# Reading a minibinder's interface with pseudouridine synthase

Our starting design is a 73-residue minibinder that lays two helices and an adjoining loop against a pseudouridine synthase from Gemella. Every structure and binding effect here is a computed estimate that would need checking at the bench.

Here is the target: MRFDKFISVTTGLSRAVAKKEIKKGILVNNEIIKSIDFKINENHDIVIFNGKRLLYQKYIYIMMNKPEDVISATEDRDSKTVVDLLNDNDKIYNPHPVGRLDKDTVGLMFLTNDGELTHKLISPKKDIKKKYYLEVDGFLKESAVEIAKKGIILEDGYRCKSAVLEVLSSKQEKSTAYISITEGKFHQIKRMMKSLGVNITYLKRISIGTLILDDNLKLGEYRYLTDKEIKNLKK

And here is the starting design: DEFAQSPSYRQAREELEVMRAYLRKHGSTPANRRALQQMYDFARRRFYAGYLNTPSGQEIDREFRAVLEEAAQ

Computed backbone of the complex, before any changes:
Amino acid sequence: MRFDKFISVTTGLSRAVAKKEIKKGILVNNEIIKSIDFKINENHDIVIFNGKRLLYQKYIYIMMNKPEDVISATEDRDSKTVVDLLNDNDKIYNPHPVGRLDKDTVGLMFLTNDGELTHKLISPKKDIKKKYYLEVDGFLKESAVEIAKKGIILEDGYRCKSAVLEVLSSKQEKSTAYISITEGKFHQIKRMMKSLGVNITYLKRISIGTLILDDNLKLGEYRYLTDKEIKNLKK
Amino acid sequence: DEFAQSPSYRQAREELEVMRAYLRKHGSTPANRRALQQMYDFARRRFYAGYLNTPSGQEIDREFRAVLEEAAQ
Repeated sequence: MRFDKFISVTTGLSRAVAKKEIKKGILVNNEIIKSIDFKINENHDIVIFNGKRLLYQKYIYIMMNKPEDVISATEDRDSKTVVDLLNDNDKIYNPHPVGRLDKDTVGLMFLTNDGELTHKLISPKKDIKKKYYLEVDGFLKESAVEIAKKGIILEDGYRCKSAVLEVLSSKQEKSTAYISITEGKFHQIKRMMKSLGVNITYLKRISIGTLILDDNLKLGEYRYLTDKEIKNLKK
Repeated sequence: DEFAQSPSYRQAREELEVMRAYLRKHGSTPANRRALQQMYDFARRRFYAGYLNTPSGQEIDREFRAVLEEAAQ
């Protein structure tokens, strides 16, 4: 790849501006290169521009521990988005959130620019299981597990698909559980808990199919997926 | 281990060598320490953070951090 093209596609600068920056000198494999038509091997060469490592990749695959008060969108005028939390070097690939988490929901967010994988993962036909950890403000009765299995009926009369509820603790002031669902209607888990007579105080997505949130990621942190994680999602 | 056999491992090893060469060539000014920190954060996030539970992932993270400590004296 020509050096000016490489700088343009990895920084978002125009070709004209990229040429101008190259003529000032840019590090390639720790040597200053000023030739705009120098051939970059995008698979081997290490380019550093303004103290930042530039790397070309066709597709990116990102796991984030989504914090509270961030919306699942590519951009928004009024609210911070999951894409806004990405480093500029990752944003230039135009990744999008795969699926949605509510603004107050935390945990596993998958971002990619791989449209084929996105379509596969959000397809209703695939019934991809999503697992959440939740906290509620009251008892989760033993009957809640069987009611979830049969399909919780929401306030609007909709019977949810079968869900797996695993009660971890149940106390008068607070209960904790895992819930696994295959659908994602508007505020669904919050509405399911309300139908069970309790209110969600904390909700965290911990997995999407085979993809499991990395315990080493703090809220707002992200990393690229491993090769095994990508392979397992594409199966 | 799985990380040691992966393309991500080779990429992380290459980045570590560039980081070492950068420190050796340019020294440890405040600006250069910021650049080294950015190289570490980039390599970790992109190549090996998902492998930190492996022996090879833990070892390469120690090697990256050692470059930062050397730069800080």

On the binder's first helix, V18 and Y22 rest against target I46 and L27, while E15 and K25 form salt bridges with target R53 and E31. On its second helix, F42, R46 and F47 gather around target L55, and binder R45 pairs with target D90. The following loop brings binder A49 and Y51 to target R223 and T226.

We compare each variant with the baseline, meaning the best design so far. Mutations are always in the binder.

## The second helix and the loop beyond it

Let's begin in that loop with G50->A. The glycine only grazes target D214, R223 and T226. This variant's predicted affinity sinks far below the baseline.

The added methyl group rests on target R223, and binder A35 and Q38 pick up contacts with target G51 and K52, so the contacts alone don't explain the drop. Glycine can adopt backbone angles that other residues find costly, and the loop may depend on that freedom. We keep G50.

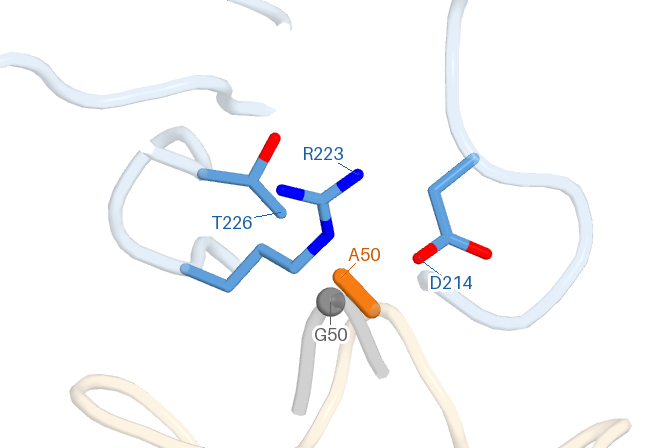
G50->A is shown with the old residue in gray, the new side chain in orange, and target D214, R223 and T226 in blue. The close-ups each come from a single predicted structure, whose polar contacts are dashed; only those that persist from model to model count as bonds in the text.

Next comes R46->Y, on the second helix. The arginine lies against target L55 and Y224 and hydrogen bonds to target Q57. As a result of this mutation, predicted affinity decreases sharply. The binder has no reliable placement, so we have no new contacts to inspect. Plausibly, a rigid, neutral ring cannot reproduce arginine's flexible reach and charged tip.

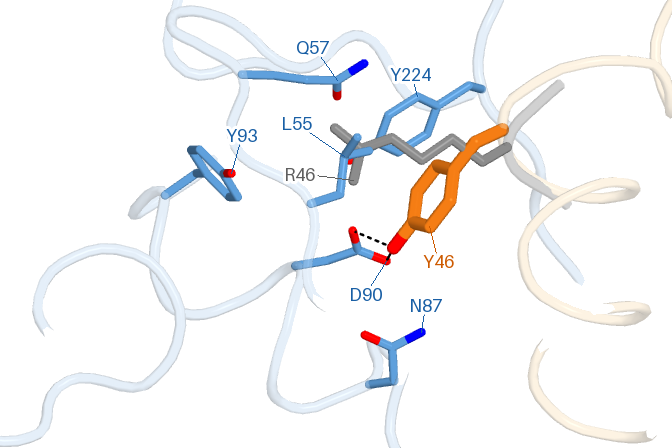
R46->Y appears with target L55, Q57, N87, D90, Y93 and Y224.

Back in the loop, A49->E puts an acid in place of an alanine that leans on target R223. The prediction is a much looser binder than the baseline, and its position on the target is uncertain. You might expect a salt bridge with that arginine, but neighbouring charges also need suitable geometry. Perhaps the carboxylate would shed water here without finding a partner.

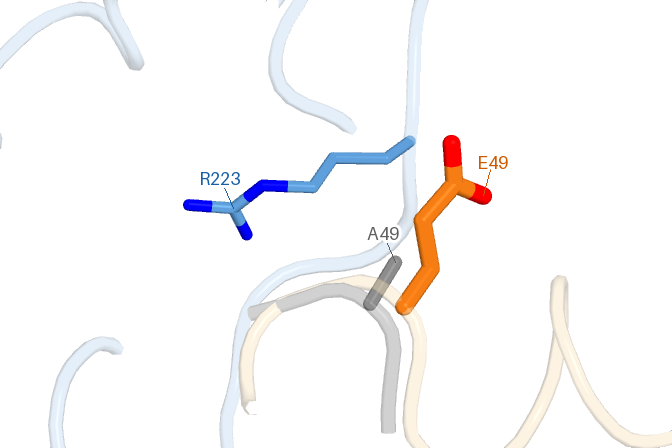
A49->E is shown beside target R223.

Now consider A35->I, earlier in the second helix, where alanine just brushes target G51. This variant's computed affinity for the target decreases. Isoleucine does settle against target I48 and G51, and binder S8 gains a hydrogen bond to target D227. But binder E15 stops packing against target R53, and binder F47 leaves target L55. The extra bulk seems to buy local contact at the expense of the fit elsewhere.

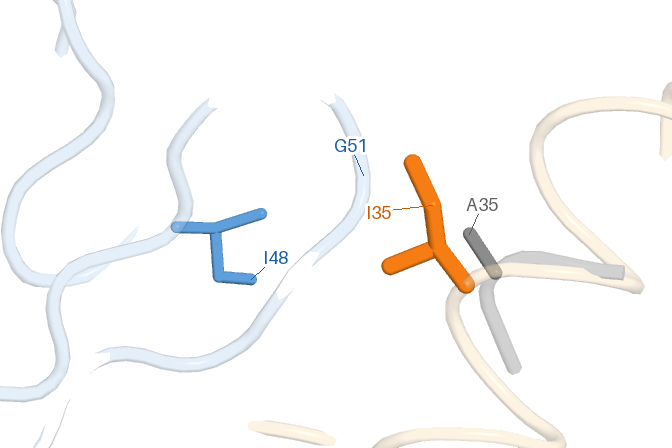
A35->I appears with target I48 and G51.

With G50->Q, we give a long polar side chain to the position that skims target D214, R223 and T226. By calculation, this should lower affinity greatly. No dependable bound arrangement emerges. Since both a small side chain and a larger one fare badly, the likely requirement is glycine itself, for its backbone freedom or the room it leaves.

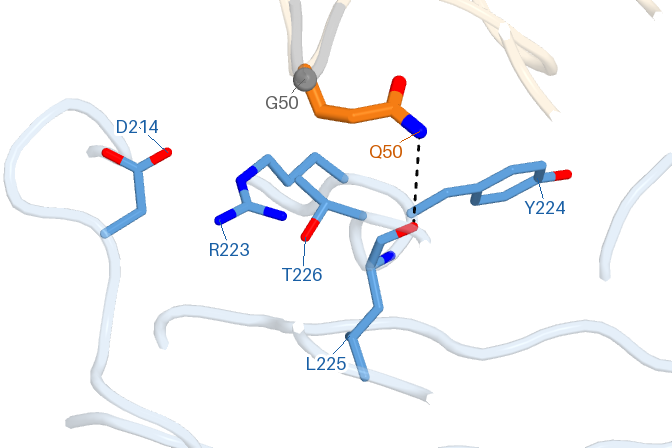
G50->Q is shown with target D214 and the stretch from R223 to T226.

What about R46->L? Leucine offers a hydrocarbon surface where arginine touches target L55 and Y224 and bonds to target Q57. The predicted binding call is a large loss, with no trustworthy pose. Leucine is shorter and its side chain cannot hydrogen bond, which suggests that greasy contact alone is insufficient here.

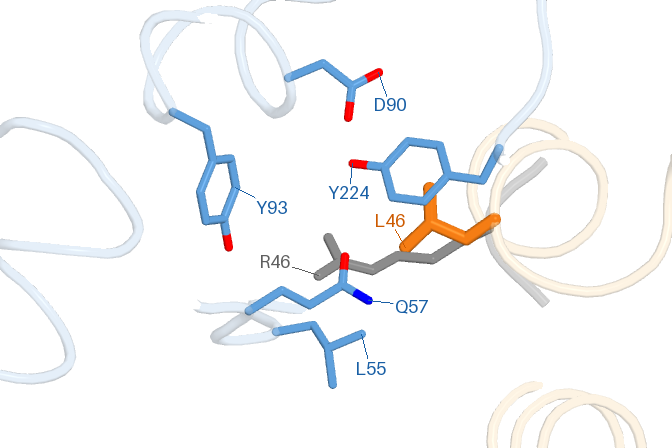
R46->L appears among target L55, Q57, D90, Y93 and Y224.

R46->D reverses the charge at the same site, beside target L55, Q57 and Y224. This variant's modelled affinity falls far below the baseline, and again the binder cannot be placed with confidence. Aspartate is short and may be repelled by nearby target D90. But the neutral replacements also fail, so the broader inference is that arginine's reach, charge and hydrogen bonding matter together. R46 stays.

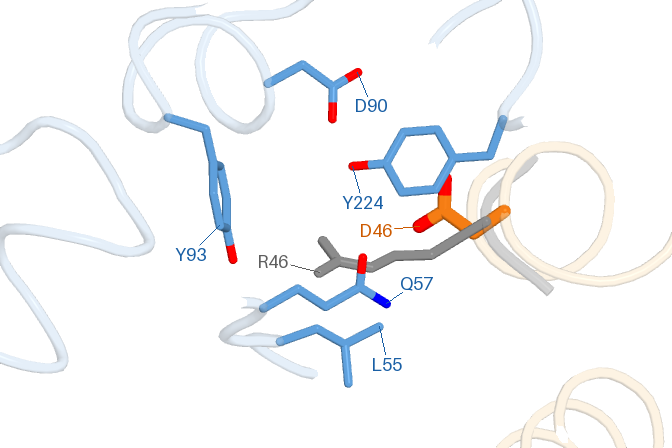
R46->D is shown with target L55, Q57, D90, Y93 and Y224.

## The loops at the rim

We are still working from the starting design. L52->G removes a loop side chain that makes only glancing contact with target N216. As a result, computed affinity decreases. Glycine makes no lasting target contact, although binder S8 gains a hydrogen bond to target D227. Leucine may help hold the loop in shape, a job we would miss by looking only across the interface.

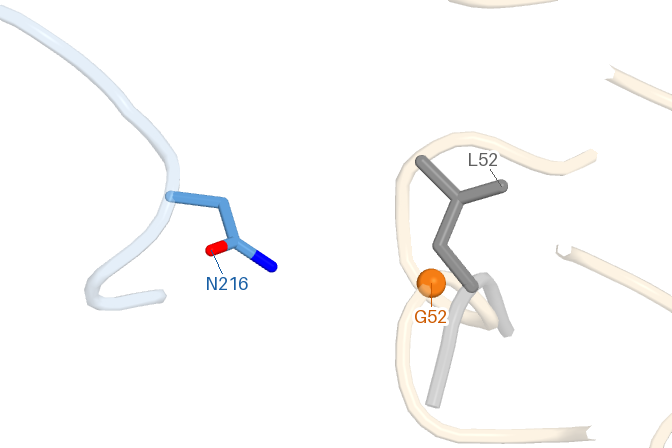
L52->G appears beside target N216.

Near the binder's amino terminus, E2->W replaces a glutamate that rests against target K228. The variant is predicted to bind more loosely than the baseline. Tryptophan finds no stable partner, and binder F47 loses its contact with target L55. A large aromatic ring needs a surface to settle on, and an acid probably suits the neighbouring lysine better.

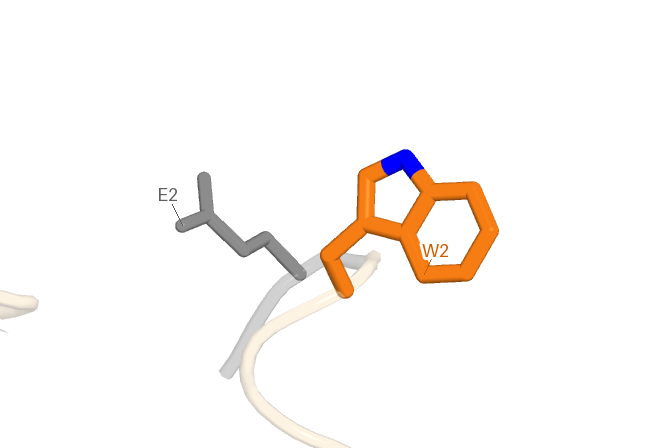
E2->W is shown with the old binder laid onto the new pose and no target residue close enough to draw.

Now take A49->L, enlarging the alanine that sits against target R223. This variant's predicted affinity is roughly maintained. Leucine keeps that contact and also reaches target L217, with no evident benefit, so we retain alanine. Compare this with glutamate: the site can accommodate a larger residue, which suggests that the earlier trouble comes from charge more than size.

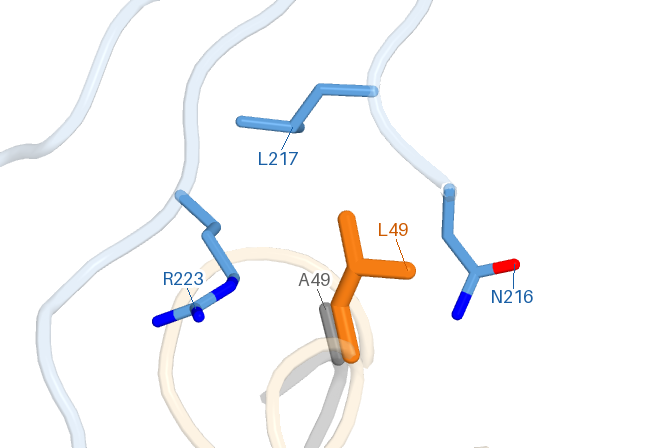
A49->L appears with target N216, L217 and R223.

## The central faces of the helices

F42->L trades an aromatic ring on the second helix for a smaller, branched side chain. The phenylalanine lies against target R53 and L55. In silico, this mutation should raise affinity.

Leucine keeps both partners. Meanwhile, binder E15 moves its packing from target R53 to L55, and binder S8 gains hydrogen bonding to target D227, including through backbone. The smaller residue may let the helices seat more comfortably. An S8 bond also appears in variants that fare worse, so it is unlikely to be the whole explanation. F42->L goes forward as our new baseline.

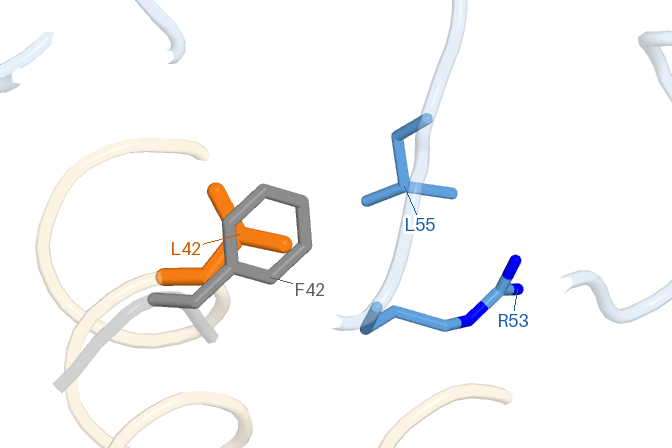
F42->L is shown with target R53 and L55.

On that background, E15->Q removes a charge from the first helix while keeping nearly the same shape. The glutamate forms a salt bridge with target R53 and touches target L55. The computed binding call is a gain.

Notice that the whole binder shifts. Q15 now hydrogen bonds to the backbone of target T11. Binder E17 meets target K52, and binder V18 leaves target I46 for K52 and L54. Binder Y22 and K25 give up packing against target I48 and N30. Glutamine's amide can donate a hydrogen bond, which a carboxylate cannot, and that may favor the new seating. The baseline now carries both F42->L and E15->Q.

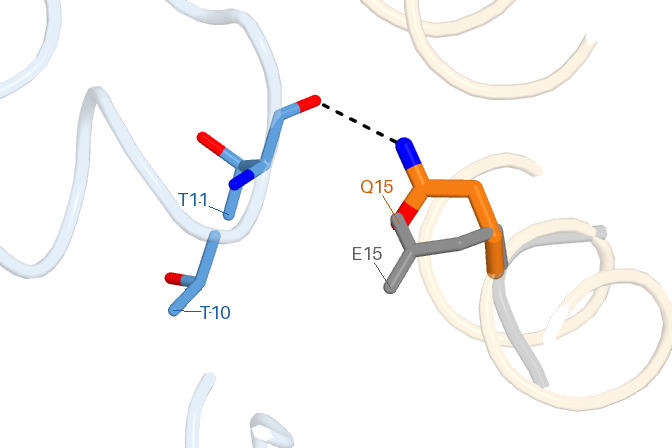
E15->Q appears with target T10 and T11, with the old binder laid onto the new pose.

## Along the first helix

P7->E changes the start of the helix, where proline rests on target D227. This variant's predicted affinity stays about level with the baseline. Glutamate makes only faint contact with that aspartate, so the proline's packing seems to contribute little. With no clear gain, P7 remains.

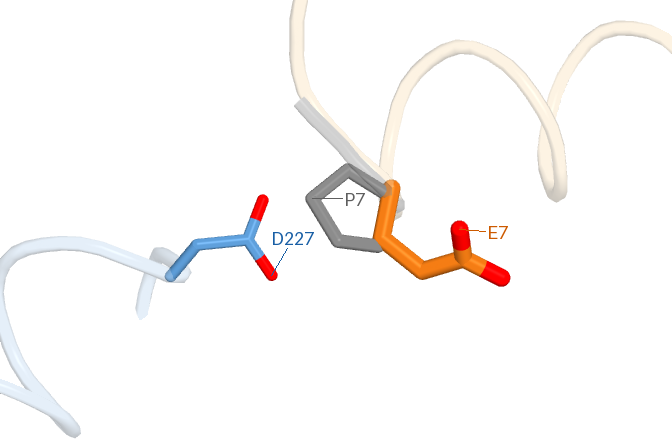
P7->E is shown beside target D227.

At the other end of the helix, H26->Y replaces a histidine that hydrogen bonds to target E21. With this mutation, modelled affinity holds. Tyrosine bonds to target E21 and K24 and packs against that glutamate, but binder Y22 loses its own packing there. The gains and losses may simply cancel, and we keep H26.

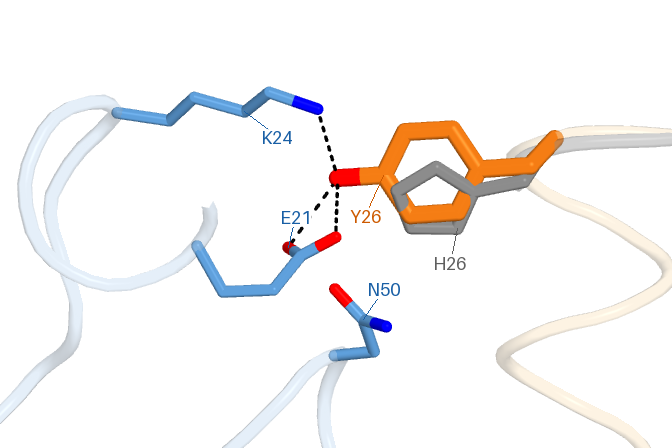
H26->Y appears with target E21, K24 and N50.

E14->K reverses the charge of a residue lying against target L55. The prediction puts this binder on a par with the baseline. Lysine touches the same leucine, and binder L42 gains contact with target T11. Both glutamate and lysine have a hydrocarbon stem, which probably matters more here than the charge at its tip. The baseline is unchanged.

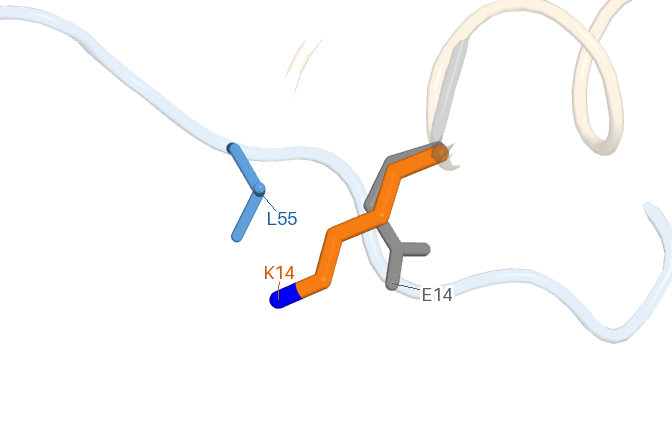
E14->K is shown beside target L55.

Q15->D puts a shorter, acidic side chain where glutamine bonds to the backbone of target T11. This variant's expected affinity decreases. Aspartate has no persistent target contact. Binder P7 packing and the S8 backbone bond to target D227 disappear, as does binder V18's contact with target L54. Binder L42 gains contact with target T11 and binder R45 bonds to target N87, apparently without compensating. Glutamine outperforms both acids here, supporting the idea that this site prefers a neutral hydrogen bond donor.

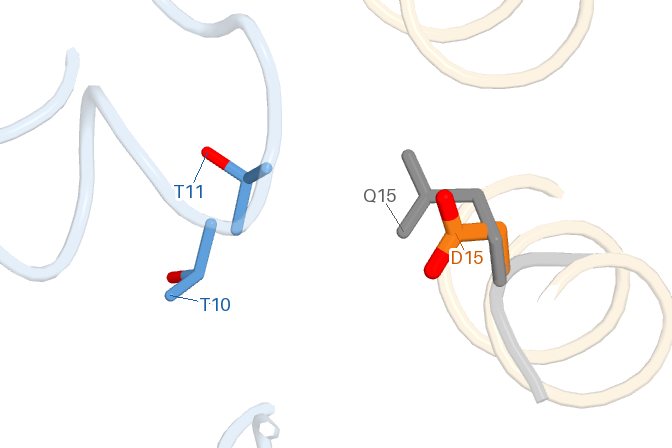
Q15->D appears with target T10 and T11.

## Where the second helix meets a target strand

Now consider R45->L. This arginine lies against target N87 and Y222 and forms a salt bridge with target D90, while its backbone hydrogen bonds to that of target Y224. By calculation, the mutation should lower affinity. Leucine preserves the backbone bond and touches target Y222 and R223, but the salt bridge is gone, and binder L42 loses contact with target N89. The charged tip probably supplies something that packing cannot replace, so R45 stays.

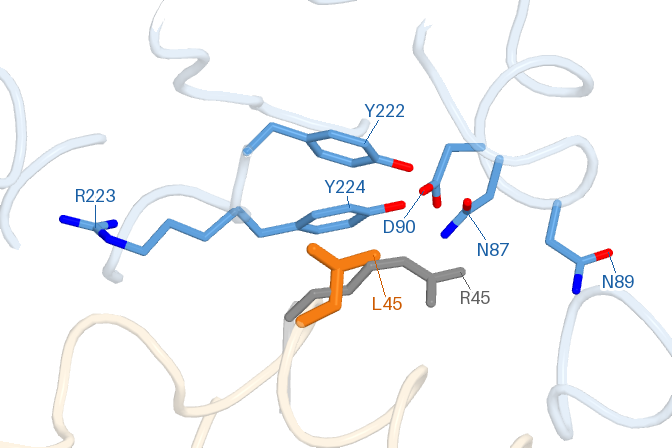
R45->L is shown with target N87, N89, D90, Y222, R223 and Y224.

## The interface as a whole

The best design overall carries F42->L and E15->Q. It is predicted to bind far better than the start, and its interface is modelled with confidence.

Here is its sequence: DEFAQSPSYRQAREQLEVMRAYLRKHGSTPANRRALQQMYDLARRRFYAGYLNTPSGQEIDREFRAVLEEAAQ

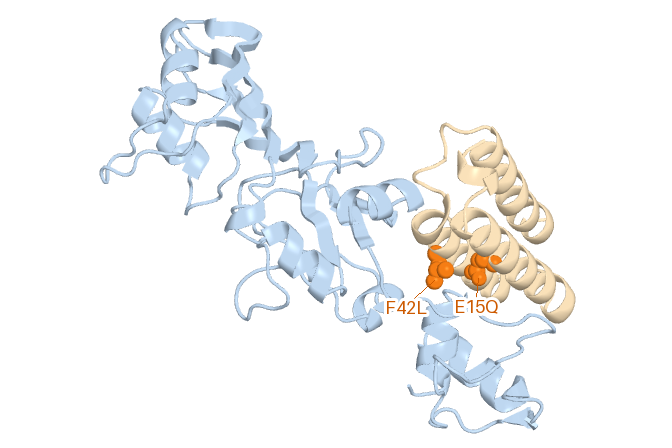
The final complex shows the target in pale blue and the binder in pale orange, with the side chains that differ from the start as orange spheres.

So what does this target want? The predictions favor arginine at binder positions 45 and 46, both of which pair with target D90 in the final pose. Binder R46 appears especially sensitive. It now also hydrogen bonds to the target backbone at V9 and N89, and both bonds to and rests on target Y224. In the adjoining binder loop, the predictions favor glycine at 50, alanine or leucine at 49, and leucine over glycine at 52.

They also favor leucine over phenylalanine at binder position 42, which ends up against target G12 and N89, and glutamine at 15 for the backbone of target T11. Around these, binder V18, Y22 and M39 supply packing, while binder S6, S8 and Y51 hydrogen bond to target D227, though no mutation tests those roles. Binder positions 7, 14 and 26 each tolerate the replacement we have seen.

The predictions argue against acids at binder positions 15, 46 and 49, and against the bulk of isoleucine at 35 or tryptophan at 2. They also suggest judging each mutation by how the whole binder sits, since an added contact can accompany weaker predicted binding, and giving up a salt bridge can accompany a predicted gain.